# Design review: a nanobody against a DUF5619 domain-containing protein

The surface this nanobody covers, on a DUF5619 domain-containing protein from Pseudomonadota, is built largely from loops and strands. It combines several acidic side chains with an arginine and a nonpolar patch of alanine, valine and proline.

Target sequence: MTEQDAAPSCPLPREPDYSGVEVVELHPDPSPKDYREAMELANRVADEKLGEHMLLSWYDRDRDFESPQHASECHVDSAVPGYVDYGLYHGAKLKVDIEDGRFVFFYMPVEL

Starting nanobody (VHH): EVQLVESGGGLVQAGGSLRLSCVASGITRPLYNMAWYRQPPGNERDWVATIRLRSTDYADSVKGRFTVSRDNAKNTLYLQMNSLEPEDTATYYCWDPYRNIWGQGTLVTVSS

In silico complex, binder last:
């Protein structure tokens, strides 16, 4: 039996696949003070690109903090950050990257 | 505050060896996929090696001579350089692609 997705609740690590994900890179002036300001900017991009949307995951390099925090507990030797894996696994269609990885947000569209 | 600091560079004669270190500080999450690059004097930064969860990859020019490794308990990335040639003279940088941060570099000079 070859290795595959044998554990449904704890998939194996893989390289990120950004197929079908639009990437938007911002360098705002003035620079966002913190993740809250960055998130407001990213939400505006998500409104424009997706309309109704859901924030799936995000990262704040200032604190080295990611949300959701336990998304990567299955990856003993982490090759991929949990927020990246979680966002992509749950169907992200937009990545907003503020200041070269300082703040990163993954969104999916939602239907009303 | 997330920082990468390289060390271990210096002057070595052709055929010699050096081991470079890259220490990450200010992190609360583990290191992920990491890479080494080098910038020869007056040239652009060239890829040298990548370390992933279960694989490593090398530029053709260093394959068989350089080995990348890491110690997750110490948040440290290493580059073992053997059989050095004058063409290996460069400033060597480590790169964290997910945090998108670079170290300040360590100079390696290989004399004939």

Numbering runs sequentially along each chain and follows no antibody scheme. At the start, the binder's CDR1 loop lies against target D64, E66 and the stretch from A79 to P81. CDR2 reaches target E15, D77 and A79, while CDR3 spans from target P16 and V80 to Y59, R61 and D100.

All structures here are models, and every effect on binding comes from a computed score of the interface, with no experiment behind it. Each round mutates the incumbent, the best design so far, and is judged against it.

## Round 1: S55L/N100D

Binder S55 in CDR2 has no lasting target contact. N100 in CDR3 hydrogen-bonds through its backbone to target R61, and also rests on target D100 and bonds to its backbone. The variant is predicted to bind far worse and cannot be placed reliably. Repulsion between the new aspartate and target D100 is plausible, though this round cannot separate the mutations.

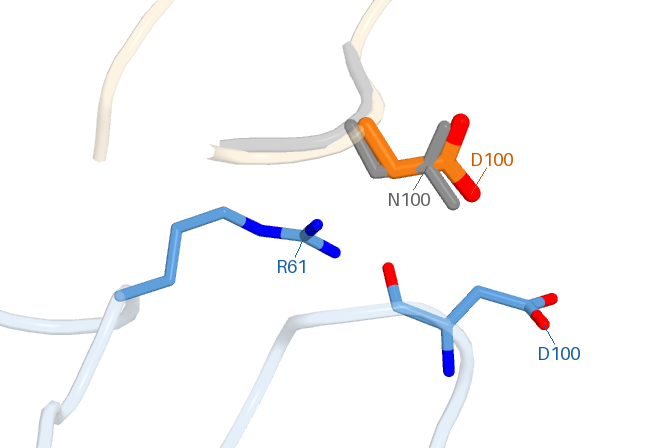
Binder N100D overlaid on the earlier pose, with the old side chain gray, the new one orange, and target R61 and D100 blue. Throughout, dashed lines are the polar contacts of just the one model drawn; only those that persist from model to model count as bonds in the text.

## Round 2: R99D

In CDR3, binder R99 leans on target Y59, makes a backbone hydrogen bond to R61 and forms a salt bridge with D64. Computed binding drops sharply, and no dependable pose emerges. Reversing the charge probably turns attraction to target D64 into repulsion.

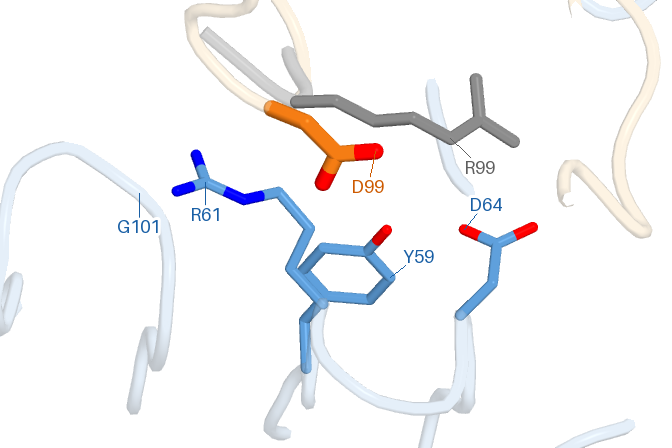
Binder R99D overlaid on the earlier pose, among target Y59, R61, D64 and G101.

## Round 3: T28H/R54M

Binder T28 in CDR1 hydrogen-bonds with target D64, involving the backbones of both residues, while R54 in CDR2 only grazes target P13. The pair is far inferior by the score, with its placement uncertain. Histidine may fit poorly where the compact threonine sits, but either mutation could be responsible.

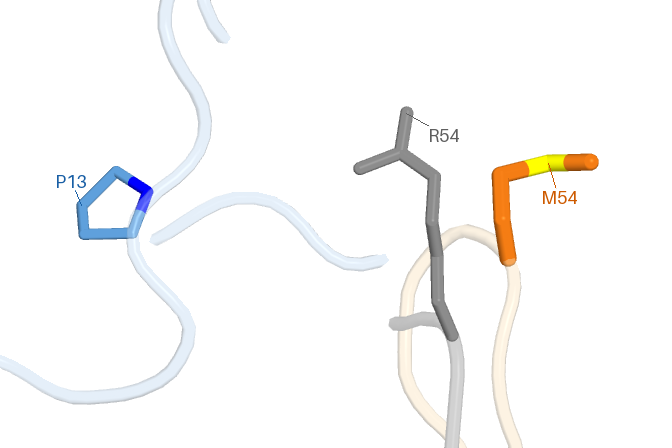
Binder R54M beside target P13.

## Round 4: R29S/R52N

Binder R29 in CDR1 forms a salt bridge with target E66 and hydrogen-bonds to S72 and, through its backbone, D64. Binder R52 in CDR2 pairs with target E15. This variant is predicted to bind much more weakly and has no trustworthy pose. Removing the positive partners of both glutamates is the likely cause, although their shares are unknown.

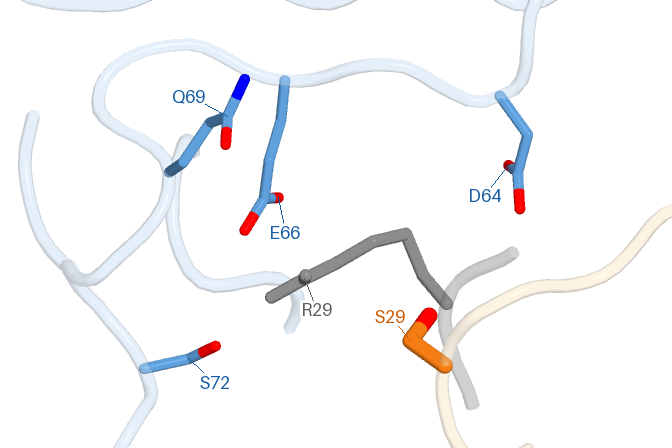
Binder R29S overlaid on the earlier pose, near target D64, E66, Q69 and S72.

## Round 5: N100D

Binder N100, which contacts target R61 and D100, now changes alone. Computed binding falls steeply, leaving the pose unresolved, so the loss in round 1 does not require S55L. Aspartate is close to asparagine in shape, but it is negative and lacks the amide's hydrogen-bond donor. Both differences probably matter beside target D100.

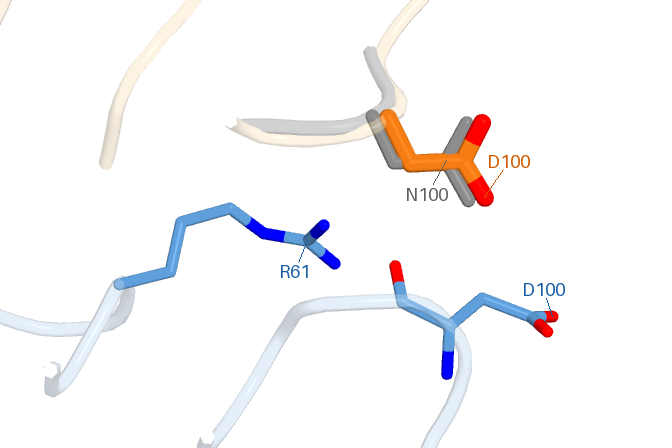
Binder N100D on the earlier pose, with target R61 and D100.

## Round 6: R29Y/R99Y

Tyrosines replace binder R29 and R99, the salt-bridge partners of target E66 and D64 respectively. By the score the result is far inferior, and its contacts cannot be assigned. Tyrosine offers bulk and a hydroxyl, which apparently do not replace positive charge at both sites at once.

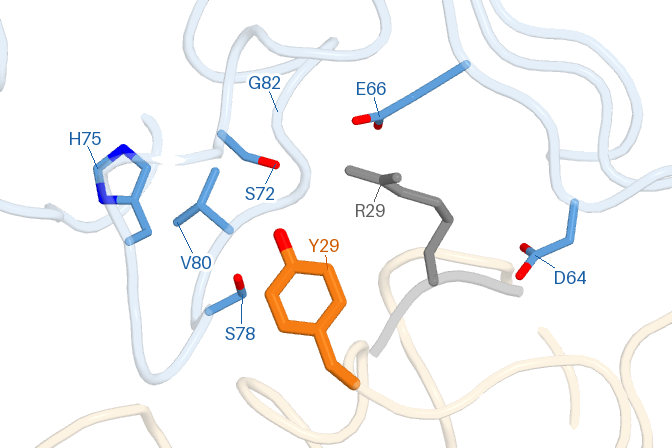
Binder R29Y overlaid on the earlier pose, with target residues including D64, E66 and S72.

## Round 7: R54F

Binder R54, which just brushes target P13, becomes phenylalanine. The mutant is predicted to bind far worse and finds no reliable pose. So faint a contact does not explain the loss. Methionine in round 3 also removes this charge, so longer-range attraction to the acidic target may contribute.

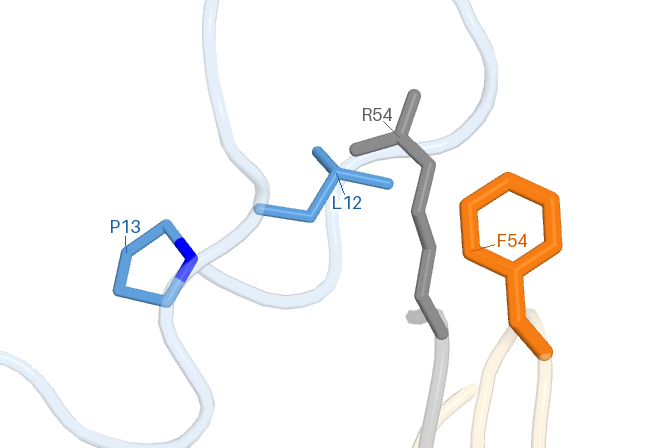
Binder R54F near target L12 and P13.

## Round 8: Y32L/Y98K

Binder Y32 in CDR1 lies on target A79, V80 and P81, and binder Y98 in CDR3 covers target P16, V80 and P81. Computed binding goes down heavily, with no clear placement. Aromatic rings pack well against proline and valine, so losing both probably uncovers the nonpolar patch.

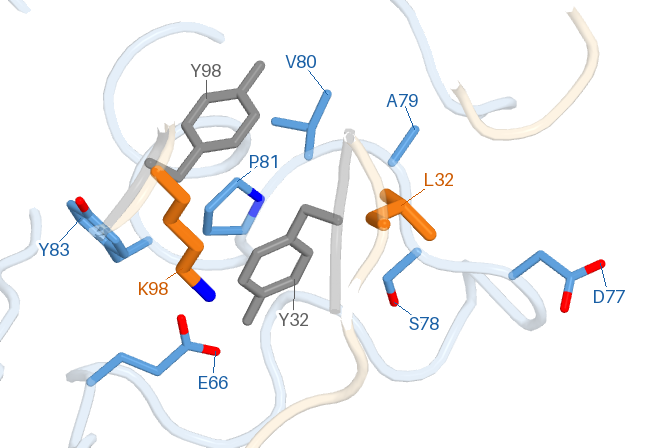
Binder Y32L/Y98K overlaid on the earlier pose, around target A79, V80 and P81.

## Round 9: Y32N

Asparagine replaces the binder ring that rests on target A79, V80 and P81. The variant is predicted to bind worse, though the loss is smaller than in round 8. Its pose is uncertain, but a short polar amide seems a poor cover for these nonpolar residues.

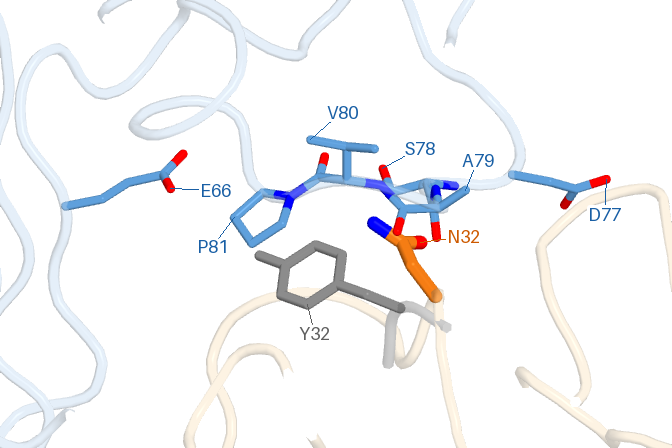
Binder Y32N on the earlier pose, near target E66 and D77 through P81.

## Round 10: Y98R

Binder Y98, seated against target P16, V80 and P81, becomes arginine. This design is far inferior by the score and cannot be positioned with confidence. Positive charge does not suit every part of this acidic surface, perhaps because burying it against proline and valine is costly.

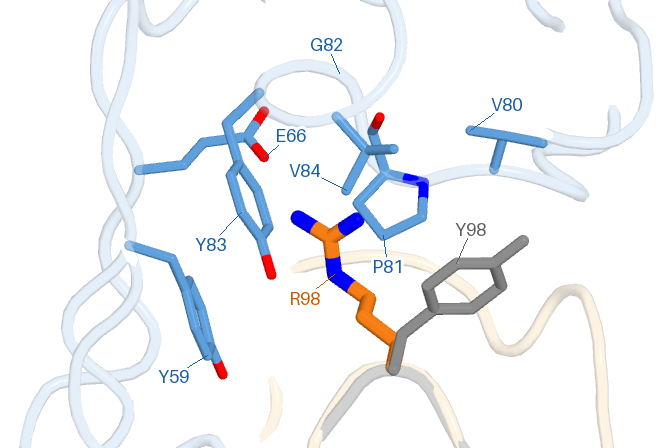
Binder Y98R overlaid on the earlier pose, near target Y59, E66 and V80 through V84.

## Round 11: Y98H

Histidine takes the place of the same binder tyrosine on target P16, V80 and P81. It is predicted to bind much more weakly, without a settled pose. Histidine is aromatic but smaller and more polar. Together with lysine and arginine, it suggests that this site needs a broad, mostly nonpolar face.

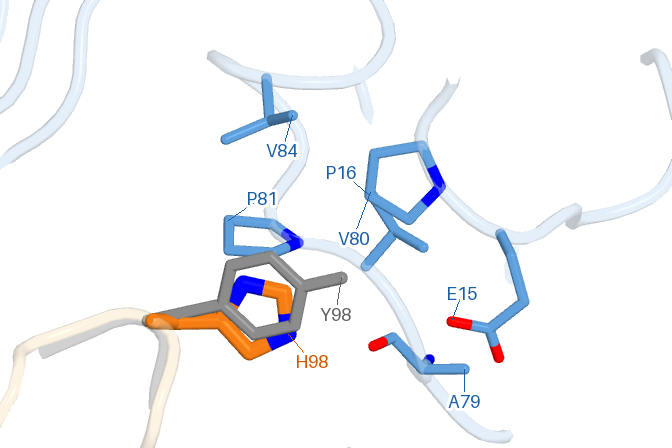
Binder Y98H on the earlier pose, with target residues including P16, V80 and P81.

## Round 12: L53S

Binder L53 in CDR2 sits against target D77 and A79. With serine there, computed binding goes up, and L53S becomes the incumbent. The serine hydrogen-bonds to both the side chain and backbone of target D77 and touches S78. A small hydroxyl probably suits this polar loop edge, where leucine offers the carboxylate no partner.

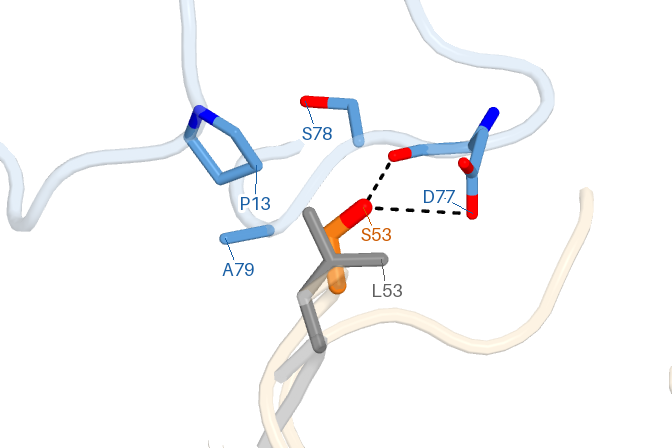
Binder L53S with target P13, D77, S78 and A79.

## Round 13: G26R/N100Q

Binder G26 in CDR1 skims target D64, while binder N100 rests on target D100 and bonds to its backbone. The pair is predicted to bind more tightly, and both mutations join L53S in the incumbent.

Binder Q100 stays against target D100 and hydrogen-bonds to target D97, whereas R26 still hardly meets target D64. Glutamine's extra reach is an appealing explanation, but the added positive charge could also help, and neither mutation is tested alone.

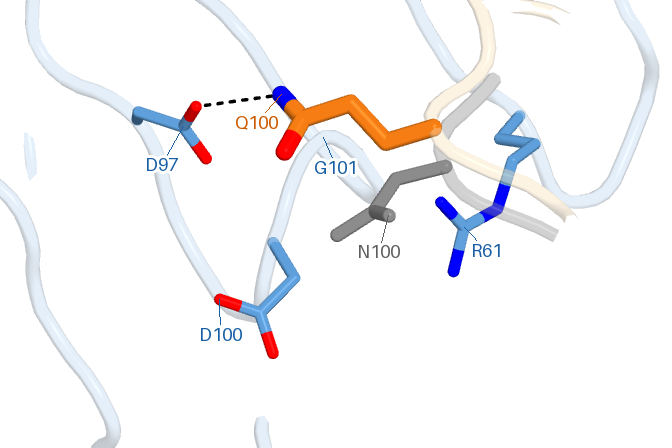
Binder N100Q among target R61, D97, D100 and G101.

## Round 14: R29S/L31I

In the incumbent, R29 lies against target D64, bonds to it through the backbone and keeps its salt bridge with E66. Its CDR1 neighbour L31 lightly touches target S78. Computed binding plunges, and the pose is undetermined. R29S also appears in round 4, making the lost arginine the main suspect, although L31I is not cleared.

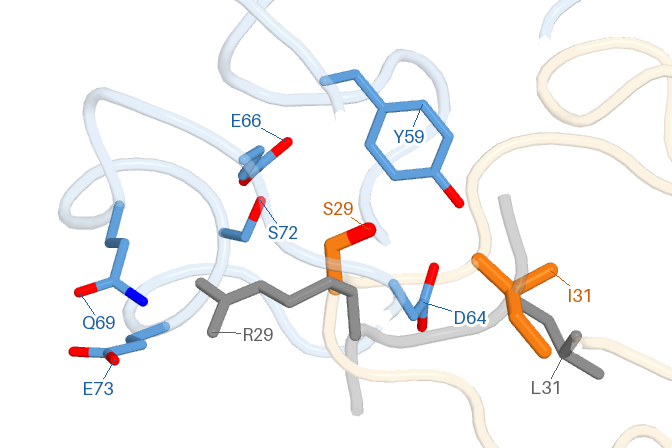
Binder R29S/L31I overlaid on the earlier pose, with target residues including D64, E66 and S72.

## Round 15: Y32L

Binder Y32, on target A79, V80 and P81, becomes leucine with no accompanying mutation. The variant is inferior by the score. The binder shifts and L32 meets target S78 instead. Binder R29 also loses its packing against target D64, and Q100 its bond to target D97. Since both leucine and asparagine fall short, the ring's size and shape probably help seat the binder.

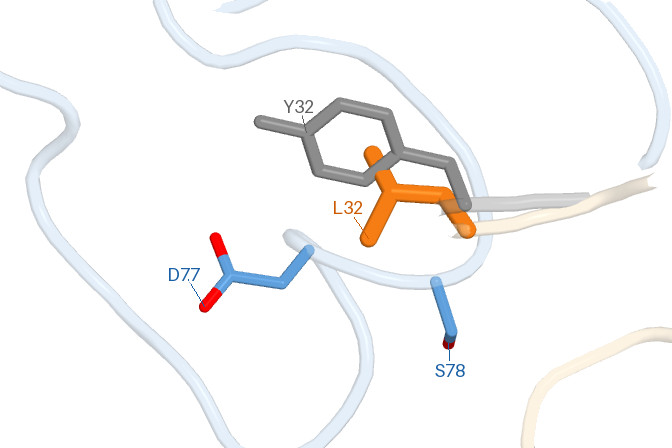
Binder Y32L near target D77 and S78, with the old binder overlaid on the new pose.

## Round 16: R29K/N33S

Binder R29 engages target D64 and E66, and N33 in CDR1 rests on target A79, sharing a backbone-to-backbone hydrogen bond. Computed binding is essentially unchanged, so the incumbent stays.

In a shifted pose, K29 preserves the contacts with target D64 and E66, salt bridge included, and bonds to the backbone of target Q69. Binder S33 keeps the backbone pairing and adds a bond to target A79's backbone, while Y98 gains target V84. Lysine's apparent adequacy suggests that charge is what matters at binder position 29, though the mutations could offset each other.

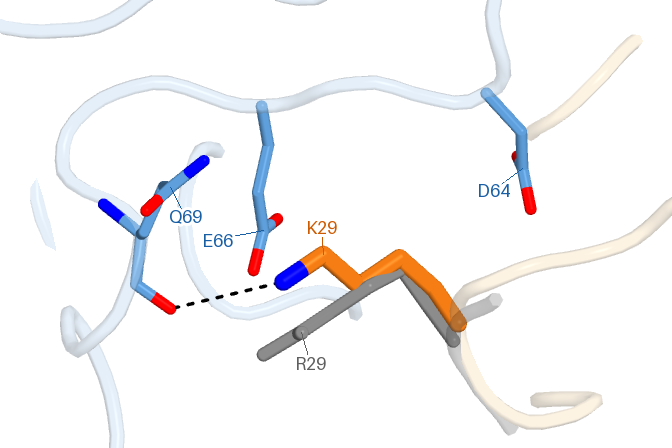
Binder R29K with target D64, E66 and Q69, the old binder overlaid on the new pose.

## Round 17: N33S/P97L

Binder N33 pairs with the backbone of target A79, and P97 in CDR3 makes no persistent target contact. This combination is superior by the score, and both mutations carry forward.

S33 again adds a bond to target A79's backbone, and binder Y98 again reaches target V84, although R29 stops packing against target D64. L97 has no steady contact either. Replacing proline may let CDR3 settle differently, but the V84 contact also arises without P97L, and neither mutation can take sole credit.

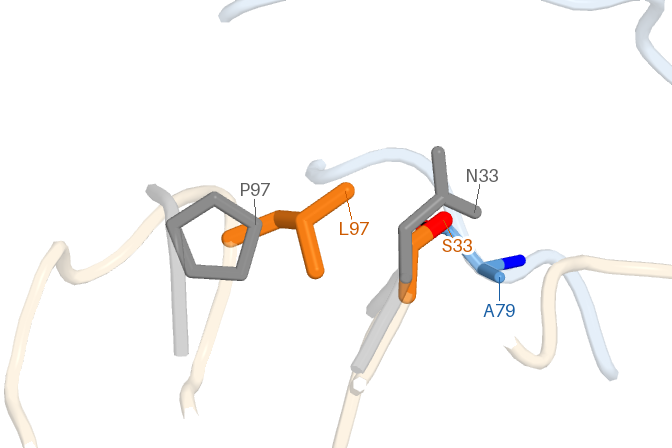
Binder N33S/P97L and target A79, with the old binder overlaid on the new pose.

## Round 18: R29N/S53I

Binder R29 now rests on target E66 and retains its backbone bond to D64, while binder S53 lies against target A79. The double mutant is predicted to bind far worse, with no credible pose. It removes the charge at position 29 and restores nonpolar bulk at 53, and earlier rounds suggest that either could hurt.

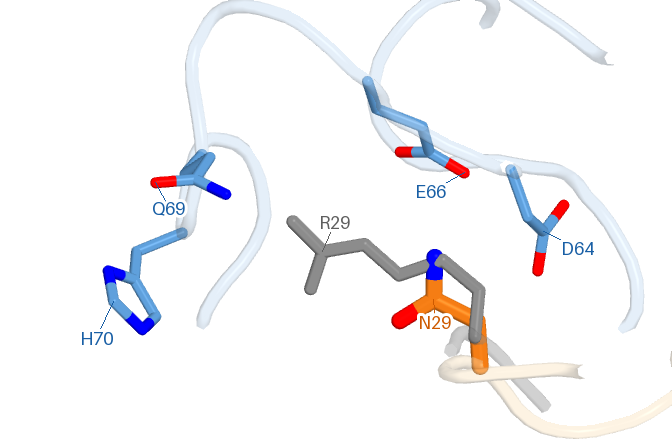
Binder R29N on the earlier pose, near target D64, E66, Q69 and H70.

## Round 19: R52Y/Q100N

Binder R52 forms a salt bridge with target E15. Binder Q100 bonds to target R61 and D97 and sits against D100 and G101. Computed binding goes down, and the incumbent stands. Y52 rests on target R14 instead, and N100 bonds only to the backbone of target D100. The lost charge pair and the shorter amide are both plausible causes.

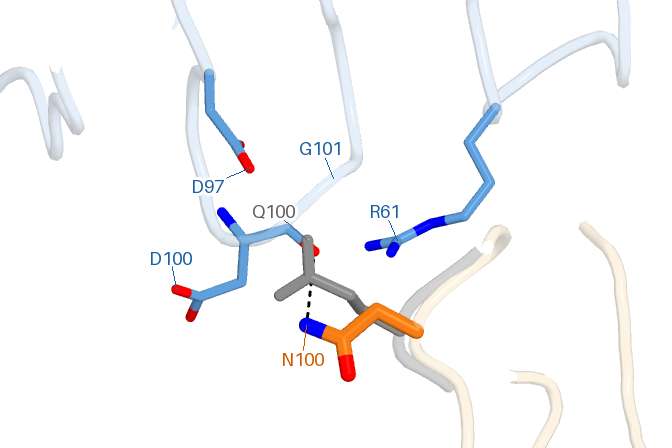
Binder Q100N among target R61, D97, D100 and G101.

## The resulting design: G26R/N33S/L53S/P97L/N100Q

The best design overall is the incumbent from round 17. It is predicted to bind far better than the start, and its modelled interface is moderately confident.

Final sequence: EVQLVESGGGLVQAGGSLRLSCVASRITRPLYSMAWYRQPPGNERDWVATIRSRSTDYADSVKGRFTVSRDNAKNTLYLQMNSLEPEDTATYYCWDLYRQIWGQGTLVTVSS

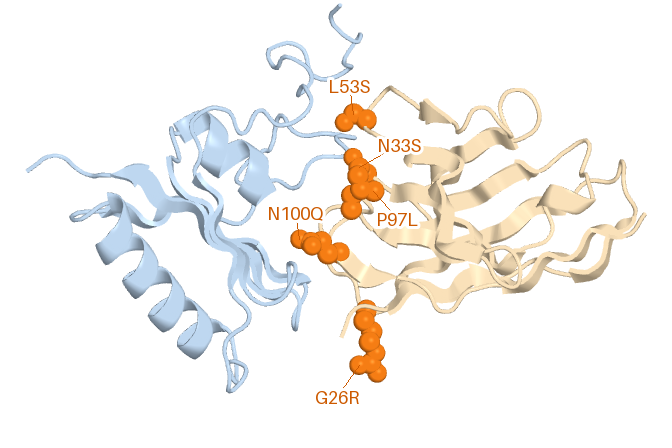
The final complex, with the target pale blue, the binder pale orange and side chains that differ from the start as orange spheres.

## What this target wants from a binder

The predictions favor tyrosines at binder positions 32 and 98, covering the nonpolar patch around target V80 and P81. Around them they favor positive side chains, most directly binder R99 against target D64. Paired mutations also support R52 against target E15, and arginine or lysine at 29 beside target E66. Binder R54 is worth keeping despite its slight contact.

Elsewhere the models favor neutral hydrogen-bonding groups. Serine at binder position 53 is the only gain isolated to a single mutation, although its bonds to target D77 do not persist in the final model. Binder Q100, reaching target D97, is supported together with R26, and binder S33, on target A79, together with L97. Backbone hydrogen bonds to target R61, D64 and A79 appear in both the starting and final interfaces.

The predictions argue against aspartate at binder positions 99 and 100, smaller or charged replacements for either tyrosine, nonpolar bulk at 53, and removing positive charge from the loops that face this acidic surface.